Mutating a nanobody against Saccharomycetales L1c

Target, L1c: MAPNTSRKQKITKTFTVDVSSPVENGVFDPAAYAKYLIDHIKVEGAVGNLGNAVTVQENGSVVTVVSTTKFSGKYLKYLTKKYLKKNQLRDWIRFVSTKTNEYKLSFYQVTPEDEEEDEE

Starting nanobody, numbered sequentially rather than by an antibody scheme: QVQLVESGGGLVQAGGSLRLSCAASGNIGLIISMGWYRQTPGSQRELVATIKTNLFSSAGNTNYVDSVKGRFTISGDNAKNTVYLQMSSLKPEDTAVYYCNLEVLRRPPRSREDYWGQGTQVTVSS

Backbone model:
Amino acid sequence: MAPNTSRKQKITKTFTVDVSSPVENGVFDPAAYAKYLIDHIKVEGAVGNLGNAVTVQENGSVVTVVSTTKFSGKYLKYLTKKYLKKNQLRDWIRFVSTKTNEYKLSFYQVTPEDEEEDEE
Amino acid sequence: QVQLVESGGGLVQAGGSLRLSCAASGNIGLIISMGWYRQTPGSQRELVATIKTNLFSSAGNTNYVDSVKGRFTISGDNAKNTVYLQMSSLKPEDTAVYYCNLEVLRRPPRSREDYWGQGTQVTVSS
């Protein structure tokens, strides 16, 4: 066995997206989002090539991506923003990091500082 | 202001088909759902079909009253804010005024509002 052979260890990363807020407001389907991710994630430069390298599951209002290949939170954000634009939600919903590899979809909020703060 | 423009109603023989259309325009906000309801004189307005138009690719995004399942298909075009009802195998009991409904979220605070079309007559002769 030459020095050119080494045992590469697969590194498994798990990414979660909590989509409960838009689901509760009736404008989001976790299964449709999960299908979009399955259909658009590229593995080795090709879509539709997930195999065992990437899995996407939805459970209630949480969509989970498990990857043993090159996959990043930035890539997940990119795909999610494209999905939101396709569904005319980009101006309403933002993709927010809560922890490393943990995200949520939140509505943009207007702060009513002048009105609610006074209670006048 | 929000306008709903319905079209596609009319007179048709039993067993025939019609396609209803409803286009929403104006300051709509974020669409939650669009749908069709129907009403005969002396009765309450009945749900026929709804679709969550921002989720139109989802298998669970539609809902039908039992009496039209398998005969009617609701679909939407998010880019046009338009909903369609393909009505097939029509029966005389489908005769009614069909109303388009639009449910939206409004920018802030996020409130829900319903809008209704003027209605289009569907008449199915035996």
């Amino acid at each position: 066995m030459a020095p050119n052979t080494s045992r590469k260890q697969k590194i498994t990363k798990t990414f979660t997206v909590d989509v409960s807020s838009p689901v509760e407001n009736g404008v989001f389907d976790p299964a449709a989002y999960a299908k979009y991710l399955i259909d658009h994630i590229k593995v080795e430069g090709a879509v539709g090539n997930l195999g065992n390298a990437v899995t996407v599951q939805e459970n209630g209002s949480v969509v989970t991506v498990v990857s043993t290949t090159k996959f990043s939170g930035k890539y997940l954000k990119y795909l999610t923003k494209k999905y939101l634009k396709k569904n005319q939600l980009r101006d309403w919903i933002r993709f927010v990091s809560t922890k490393t590899n943990e995200y949520k979809l939140s509505f943009y909020q207007v702060t009513p500082e002048d009105e609610e703060e006074d209670e006048e | 202001q929000v306008q709903l423009v319905e079209s596609g109603g009319g007179l048709v023989q039993a067993g025939g088909s019609l396609r209803l259309s409803c286009a929403a325009s104006g300051n709509i906000g974020l669409i939650i759902s669009m749908g069709w309801y129907r009403q005969t004189p002396g009765s309450q307005r009945e749900l026929v079909a709804t679709i969550k138009t921002n989720l139109f690719s989802s298998a669970g995004n539609t809902n039908y009253v039992d009496s039209v399942k398998g005969r009617f298909t609701i679909s939407g075009d998010n880019a046009k804010n338009t909903v369609y009802l393909q009505m097939s195998s029509l029966k005389p009991e489908d005769t009614a005024v069909y109303y388009c409904n639009l449910e939206v979220l409004r920018r802030p605070p996020r409130s829900r509002e319903d809008y209704w079309g003027q209605g289009t007559q569907v008449t199915v002769s035996s």

All structures and outcomes here are computed rather than measured, and real binding may differ.

Problem. What does arginine in place of Pro108, in CDR3, do to the starting nanobody?

Solution. Predicted affinity rises, and this becomes the working design. Arginine only grazes target Val110, as proline did, so its own contacts do not explain the gain. Elsewhere, binder Leu105 gains packing against target Trp92, while binder Leu55 loses target Val27 and Phe28.

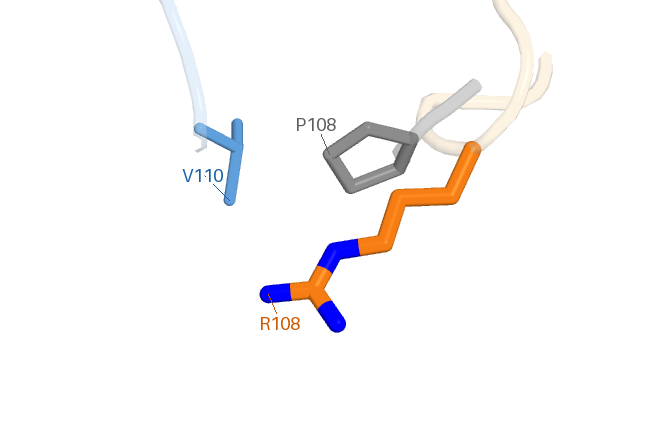
Arginine (orange) in place of Pro108 (gray), beside target Val110 (blue). Only one of the repeated predictions is pictured each time, with dashes for its possible hydrogen bonds; the text goes by what most predictions agree on, which may be fewer bonds.

Problem. How does the working design fare with tyrosine in place of Leu30 (CDR1), phenylalanine in place of Leu55 (CDR2) and lysine in place of Arg112 (CDR3)?

Solution. It is expected to be a stronger binder, and all three mutations are kept. Tyr30 retains leucine's contacts with target Val27, Leu89 and Trp92, reaches Gln88 and hydrogen bonds to the Asn87 backbone. Phe55 gives up target Asp29 and only brushes Val27 and Asn87. Lys112 stays against target Asn25 and adds a hydrogen bond to the Glu24 backbone. The new bonds may help, but no single mutation can be credited.

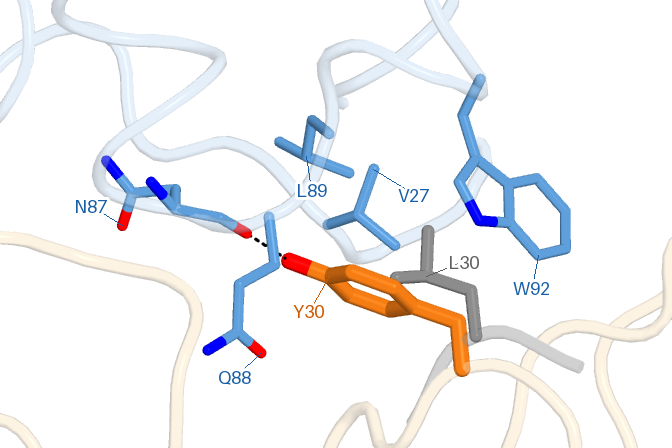
Tyrosine in place of Leu30, with target Val27, Asn87, Gln88, Leu89 and Trp92.

Problem. What follows from tyrosine in place of Leu105 and lysine in place of Arg107, both in CDR3?

Solution. Predicted affinity falls sharply, and no reliable binding pose emerges. Leu105 sat among target Asn25, Val27, Trp92 and Phe107, while Arg107 lay against target Trp92 and hydrogen bonded to the Asp91 backbone. Tyrosine may be too bulky, or lysine a poor substitute for arginine's flat guanidinium group.

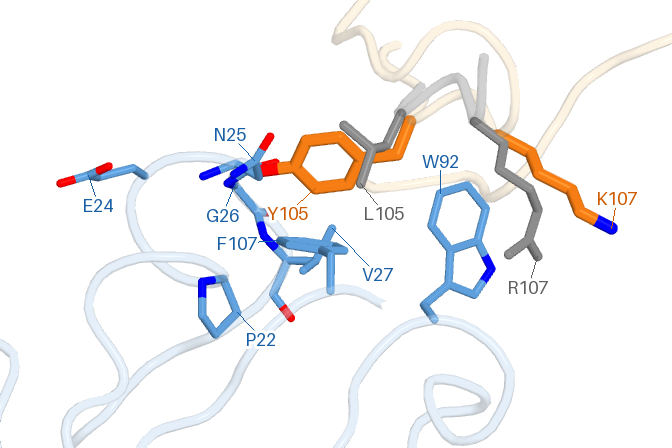
Tyrosine in place of Leu105 and lysine in place of Arg107, overlaid on the earlier pose near target Trp92 and Phe107.

Problem. What about glycine in place of both Phe56 (CDR2) and Arg107, with lysine in place of Arg110 (CDR3)?

Solution. This is expected to be a far weaker binder, and its placement is uncertain. Phe56 only skimmed target Asn87, but Arg110 hydrogen bonded to target Asn25 and rested on Phe107. The glycines remove side chains, including the one covering target Trp92, and may also loosen the loops.

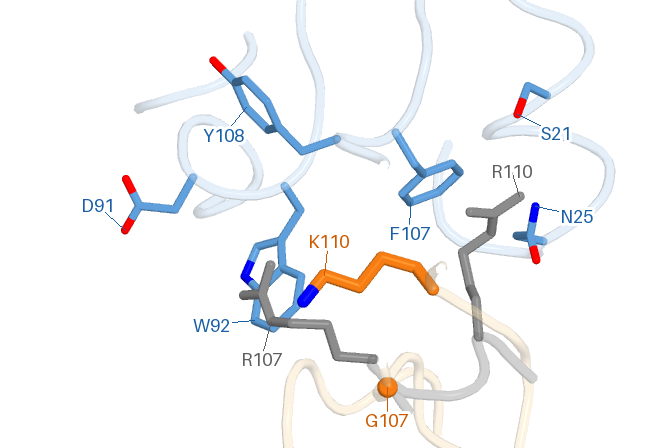
Lysine in place of Arg110 and glycine in place of Arg107, with target Asn25, Asp91, Trp92 and Phe107.

Problem. How does leucine in place of both Tyr30 and Arg110 compare with the working design?

Solution. The pair is predicted to destabilize the complex. Leu30 keeps the hydrophobic contacts but loses target Gln88 and the bond to Asn87. Leu110 still meets target Phe107 but cannot bond to Asn25. Nonpolar packing alone seems a poor exchange for packing plus hydrogen bonds.

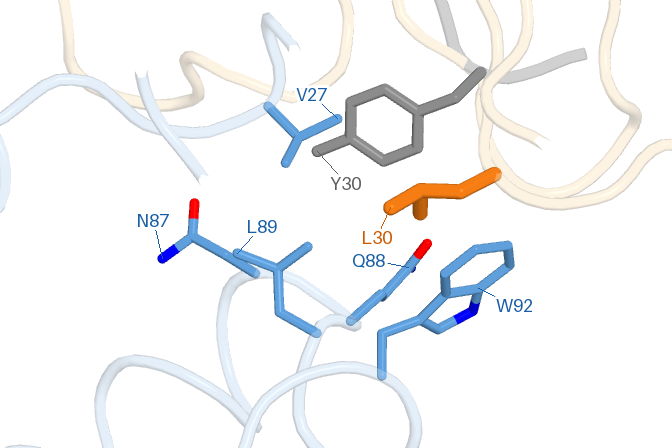
Leucine in place of Tyr30, with target Val27, Asn87, Gln88, Leu89 and Trp92.

Problem. What is the effect of valine in place of Arg107 alone?

Solution. Predicted affinity drops steeply, leaving no trustworthy pose. This isolates binder position 107 as important. Short, branched valine cannot make arginine's hydrogen bond to target Asp91 and probably covers Trp92 less well.

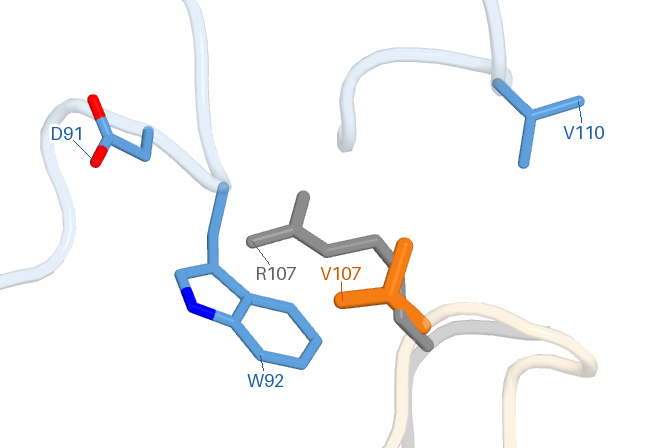
Valine in place of Arg107, overlaid on the earlier pose near target Asp91, Trp92 and Val110.

Problem. What happens with asparagine in place of Phe56 and valine in place of both Arg107 and Arg108?

Solution. A much weaker binder than the working design is expected, with no dependable pose. Arg108 was by now packing against target Val110, and Phe56 had little contact. Valine at 107 was very damaging alone, so the other mutations cannot be judged.

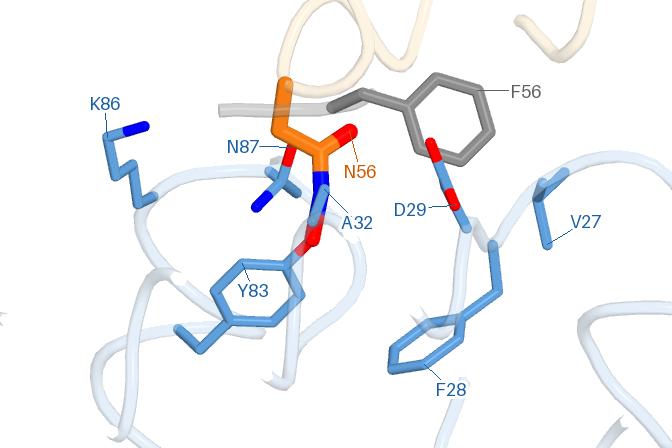
Asparagine in place of Phe56, with target Asp29, Lys86 and Asn87.

Problem. Does isoleucine in place of Arg108 change anything?

Solution. Predicted affinity is essentially unchanged, and the working design keeps arginine. Both side chains lie against target Val110, which suggests that this contact needs no positive charge.

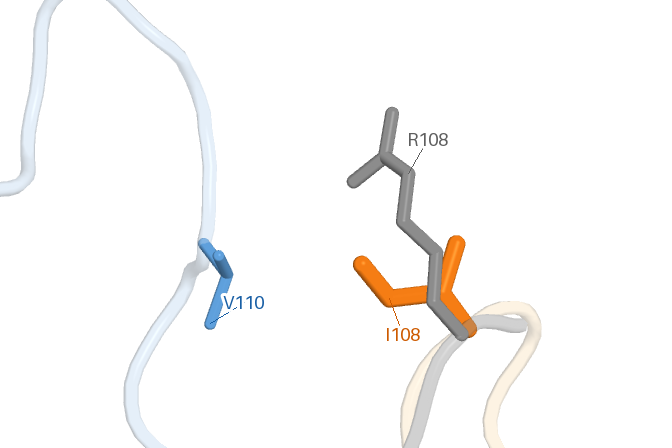
Isoleucine in place of Arg108, beside target Val110.

Problem. What comes of glutamate in place of Phe56 and asparagine in place of Glu103 (CDR3)?

Solution. Together they are predicted to stabilize the complex, and both enter the working design. Where phenylalanine only skimmed target Asn87, Glu56 makes a backbone hydrogen bond to it and packs against target Lys86, whose charge complements its own. Binder Phe55 now settles against target Asn87, and binder Ser58 bonds to target Asp29 through backbone and side chain. Position 103 has no lasting contact before or after, though an indirect contribution remains possible.

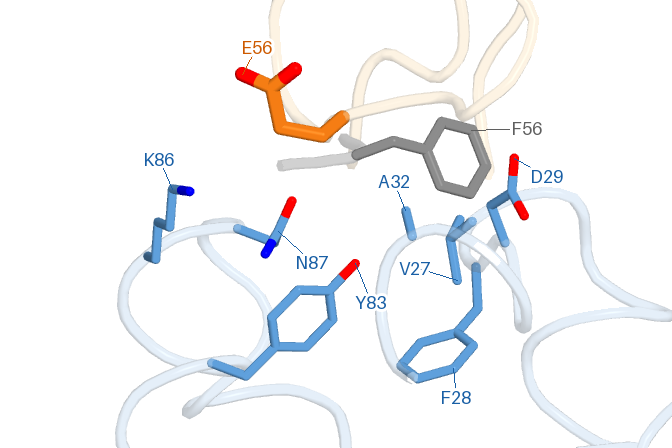
Glutamate in place of Phe56, with target Asp29, Lys86 and Asn87.

Problem. How does this working design respond to leucine in place of Arg107, threonine in place of Arg108 and arginine in place of Lys112?

Solution. Predicted affinity falls a long way. Leu107 keeps target Trp92 and adds Phe107, but Thr108 only brushes target Val110 and Thr111, and Arg112 lacks the bond to target Glu24. Binder Ile32 also loses target Gly26, and binder Leu105 loses target Trp92. The damage cannot be assigned to one mutation.

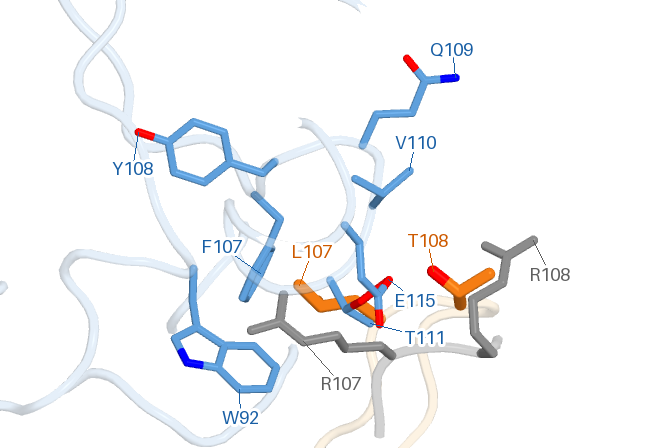
Leucine in place of Arg107 and threonine in place of Arg108, with target Trp92, Phe107, Val110 and Thr111.

Problem. What results from leucine in place of Tyr30, aspartate in place of Glu56 and methionine in place of Ser57 (CDR2)?

Solution. The design is expected to be a weaker binder. Leu30 again forfeits target Asn87 and Gln88. Asp56 loses target Lys86 and Asn87, perhaps because it has glutamate's charge without its reach. Met57 loses serine's faint contact with target Asp29. Binder Ile32 and Phe55 both slip off target Val27, and Phe55 also leaves target Phe28.

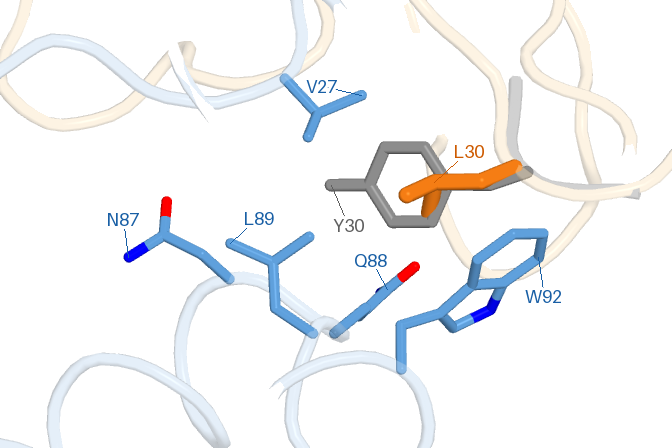
Leucine in place of Tyr30, with target Val27, Asn87, Gln88, Leu89 and Trp92.

Problem. What do threonine in place of Ser58 (CDR2) and serine in place of Arg107 do?

Solution. They are predicted to destabilize the complex greatly. Thr58 has a hydroxyl too, yet loses the bonds to target Asp29. Ser107 still touches target Trp92, though with a much smaller side chain, and binder Ile32 loses target Gly26. Either mutation could be responsible.

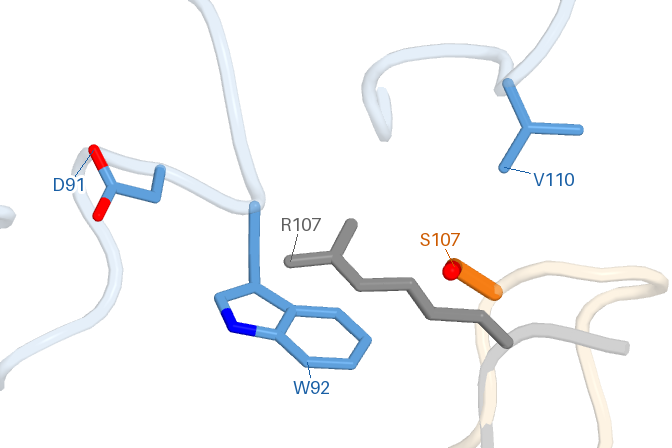
Serine in place of Arg107, with target Asp91, Trp92 and Val110.

Problem. How does a design fare with glycine in place of Ile32 (CDR1) and proline in place of Ser58?

Solution. Predicted affinity plunges, and the nanobody cannot be placed with confidence. Glycine removes the side chain that rested on target Gly26 and Val27. Proline has neither a hydroxyl nor a backbone NH, so it is unlikely to reproduce serine's bonds to target Asp29.

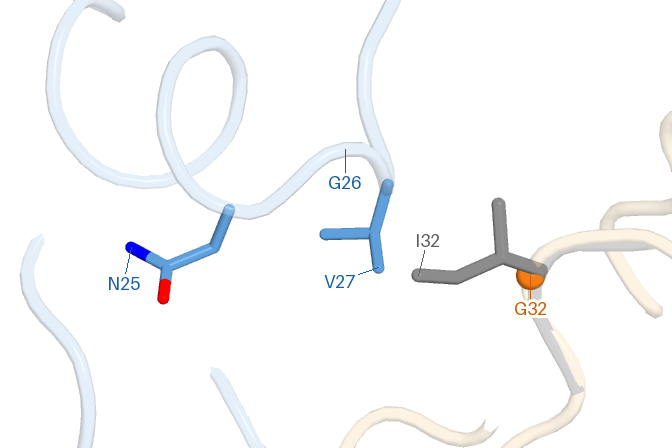
Glycine in place of Ile32, overlaid on the earlier pose near target Asn25, Gly26 and Val27.

Problem. What about leucine in place of Ile32 with phenylalanine in place of Leu105?

Solution. A far weaker binder is expected, without a reliable pose. The original side chains both met target Val27. Since both replacements are also hydrophobic, shape or size is the likelier problem.

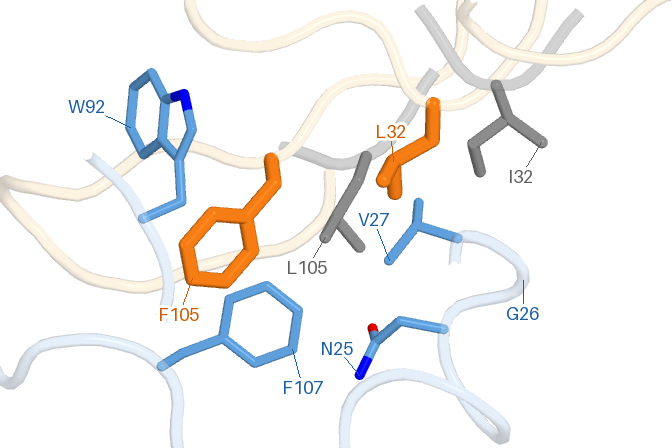
Phenylalanine in place of Leu105 and leucine in place of Ile32, with target Gly26, Val27, Trp92 and Phe107.

Problem. What is the effect of isoleucine in place of Leu105?

Solution. Predicted affinity falls. Isoleucine keeps target Asn25 and Trp92 but loses Val27 and Phe107, and binder Ile32 comes away from target Gly26. Branching nearer the backbone apparently fills this largely hydrophobic site less well.

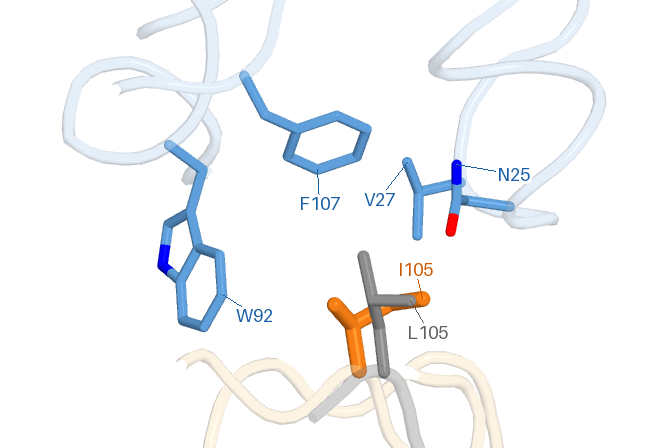
Isoleucine in place of Leu105, with target Asn25, Val27, Trp92 and Phe107.

Problem. What happens with histidine in place of Glu56 and aspartate in place of Ser57?

Solution. These mutations are predicted to destabilize the complex. His56 hardly reaches target Lys86 and loses the bond to Asn87. Asp57 makes no lasting contact, and binder Ser58 loses its bonds to target Asp29. Removing an acid near the target's lysine and adding one near its aspartate could both be unfavorable.

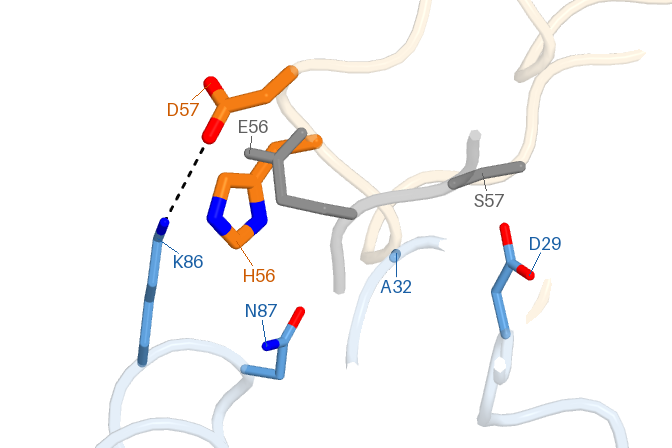
Histidine in place of Glu56 and aspartate in place of Ser57, with target Asp29, Lys86 and Asn87.

Problem. What follows from asparagine in place of Tyr30 and valine in place of Ile32?

Solution. The expected result is a much weaker binder with no credible pose. Both CDR1 side chains shrink, which plausibly strips packing from target Val27 and the nearby Leu89 and Trp92, although their separate effects are unknown.

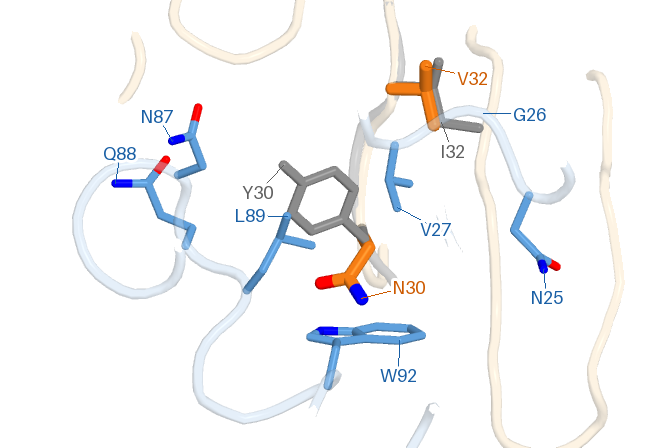
Asparagine in place of Tyr30 and valine in place of Ile32, overlaid on the earlier pose near target Val27, Leu89 and Trp92.

Problem. What does leucine in place of Ile32 do by itself?

Solution. It is predicted to destabilize the complex severely. Isoleucine packed against target Gly26 and Val27, whereas leucine only grazes these and Asn25. Binder Leu105 also loses target Val27. Because the two side chains are isomers, the fit appears to depend on where the chain branches.

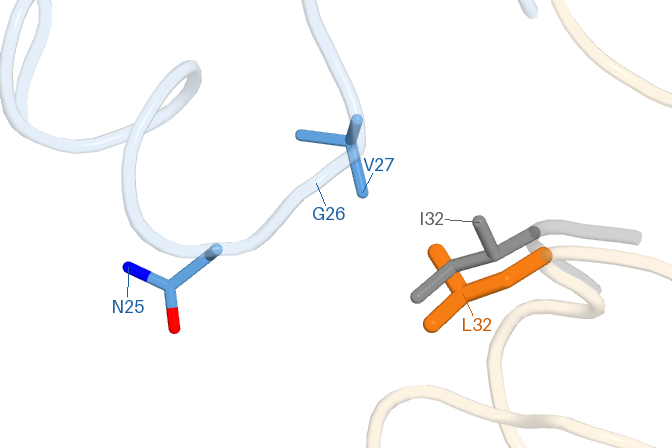
Leucine in place of Ile32, with target Asn25, Gly26 and Val27.

The best design overall is the working design carrying Tyr30, Phe55, Glu56, Asn103, Arg108 and Lys112. It is expected to be a far stronger binder than the starting nanobody, and its interface is predicted with confidence.

Its sequence: QVQLVESGGGLVQAGGSLRLSCAASGNIGYIISMGWYRQTPGSQRELVATIKTNFESSAGNTNYVDSVKGRFTISGDNAKNTVYLQMSSLKPEDTAVYYCNLNVLRRRPRSKEDYWGQGTQVTVSS

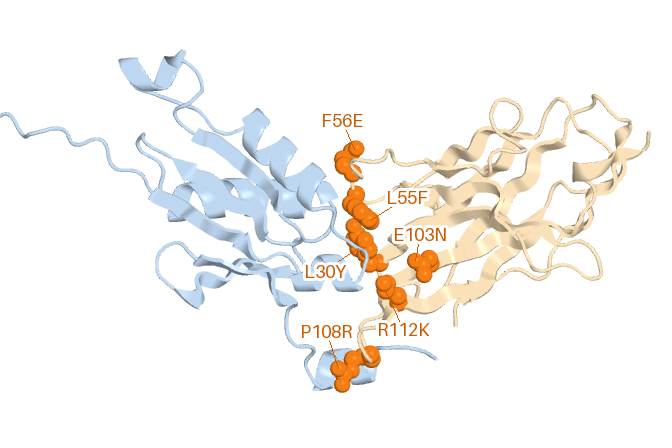
The final complex, with the target pale blue, the binder pale orange and side chains that differ from the start as orange spheres.

Against L1c, the predictions favor closely fitting side chains over the hydrophobic surface formed by target Val27, Leu89, Trp92 and Phe107. On the binder, that means tyrosine at 30, which both packs and hydrogen bonds, isoleucine at 32, leucine at 105, and arginine at 107 lying against target Trp92. Single mutations support the last three most directly.

Around this core, on evidence from combined mutations, they favor polar partners: binder Glu56 by target Lys86 and Asn87, Ser58 bonded to target Asp29, Arg110 to target Asn25, and Lys112 to the target Glu24 backbone. Binder Phe55 adds packing, and position 108 accepts arginine or isoleucine. The predictions argue against replacing Arg107, swapping leucine and isoleucine at 32 or 105, and giving up the surrounding hydrogen bonds.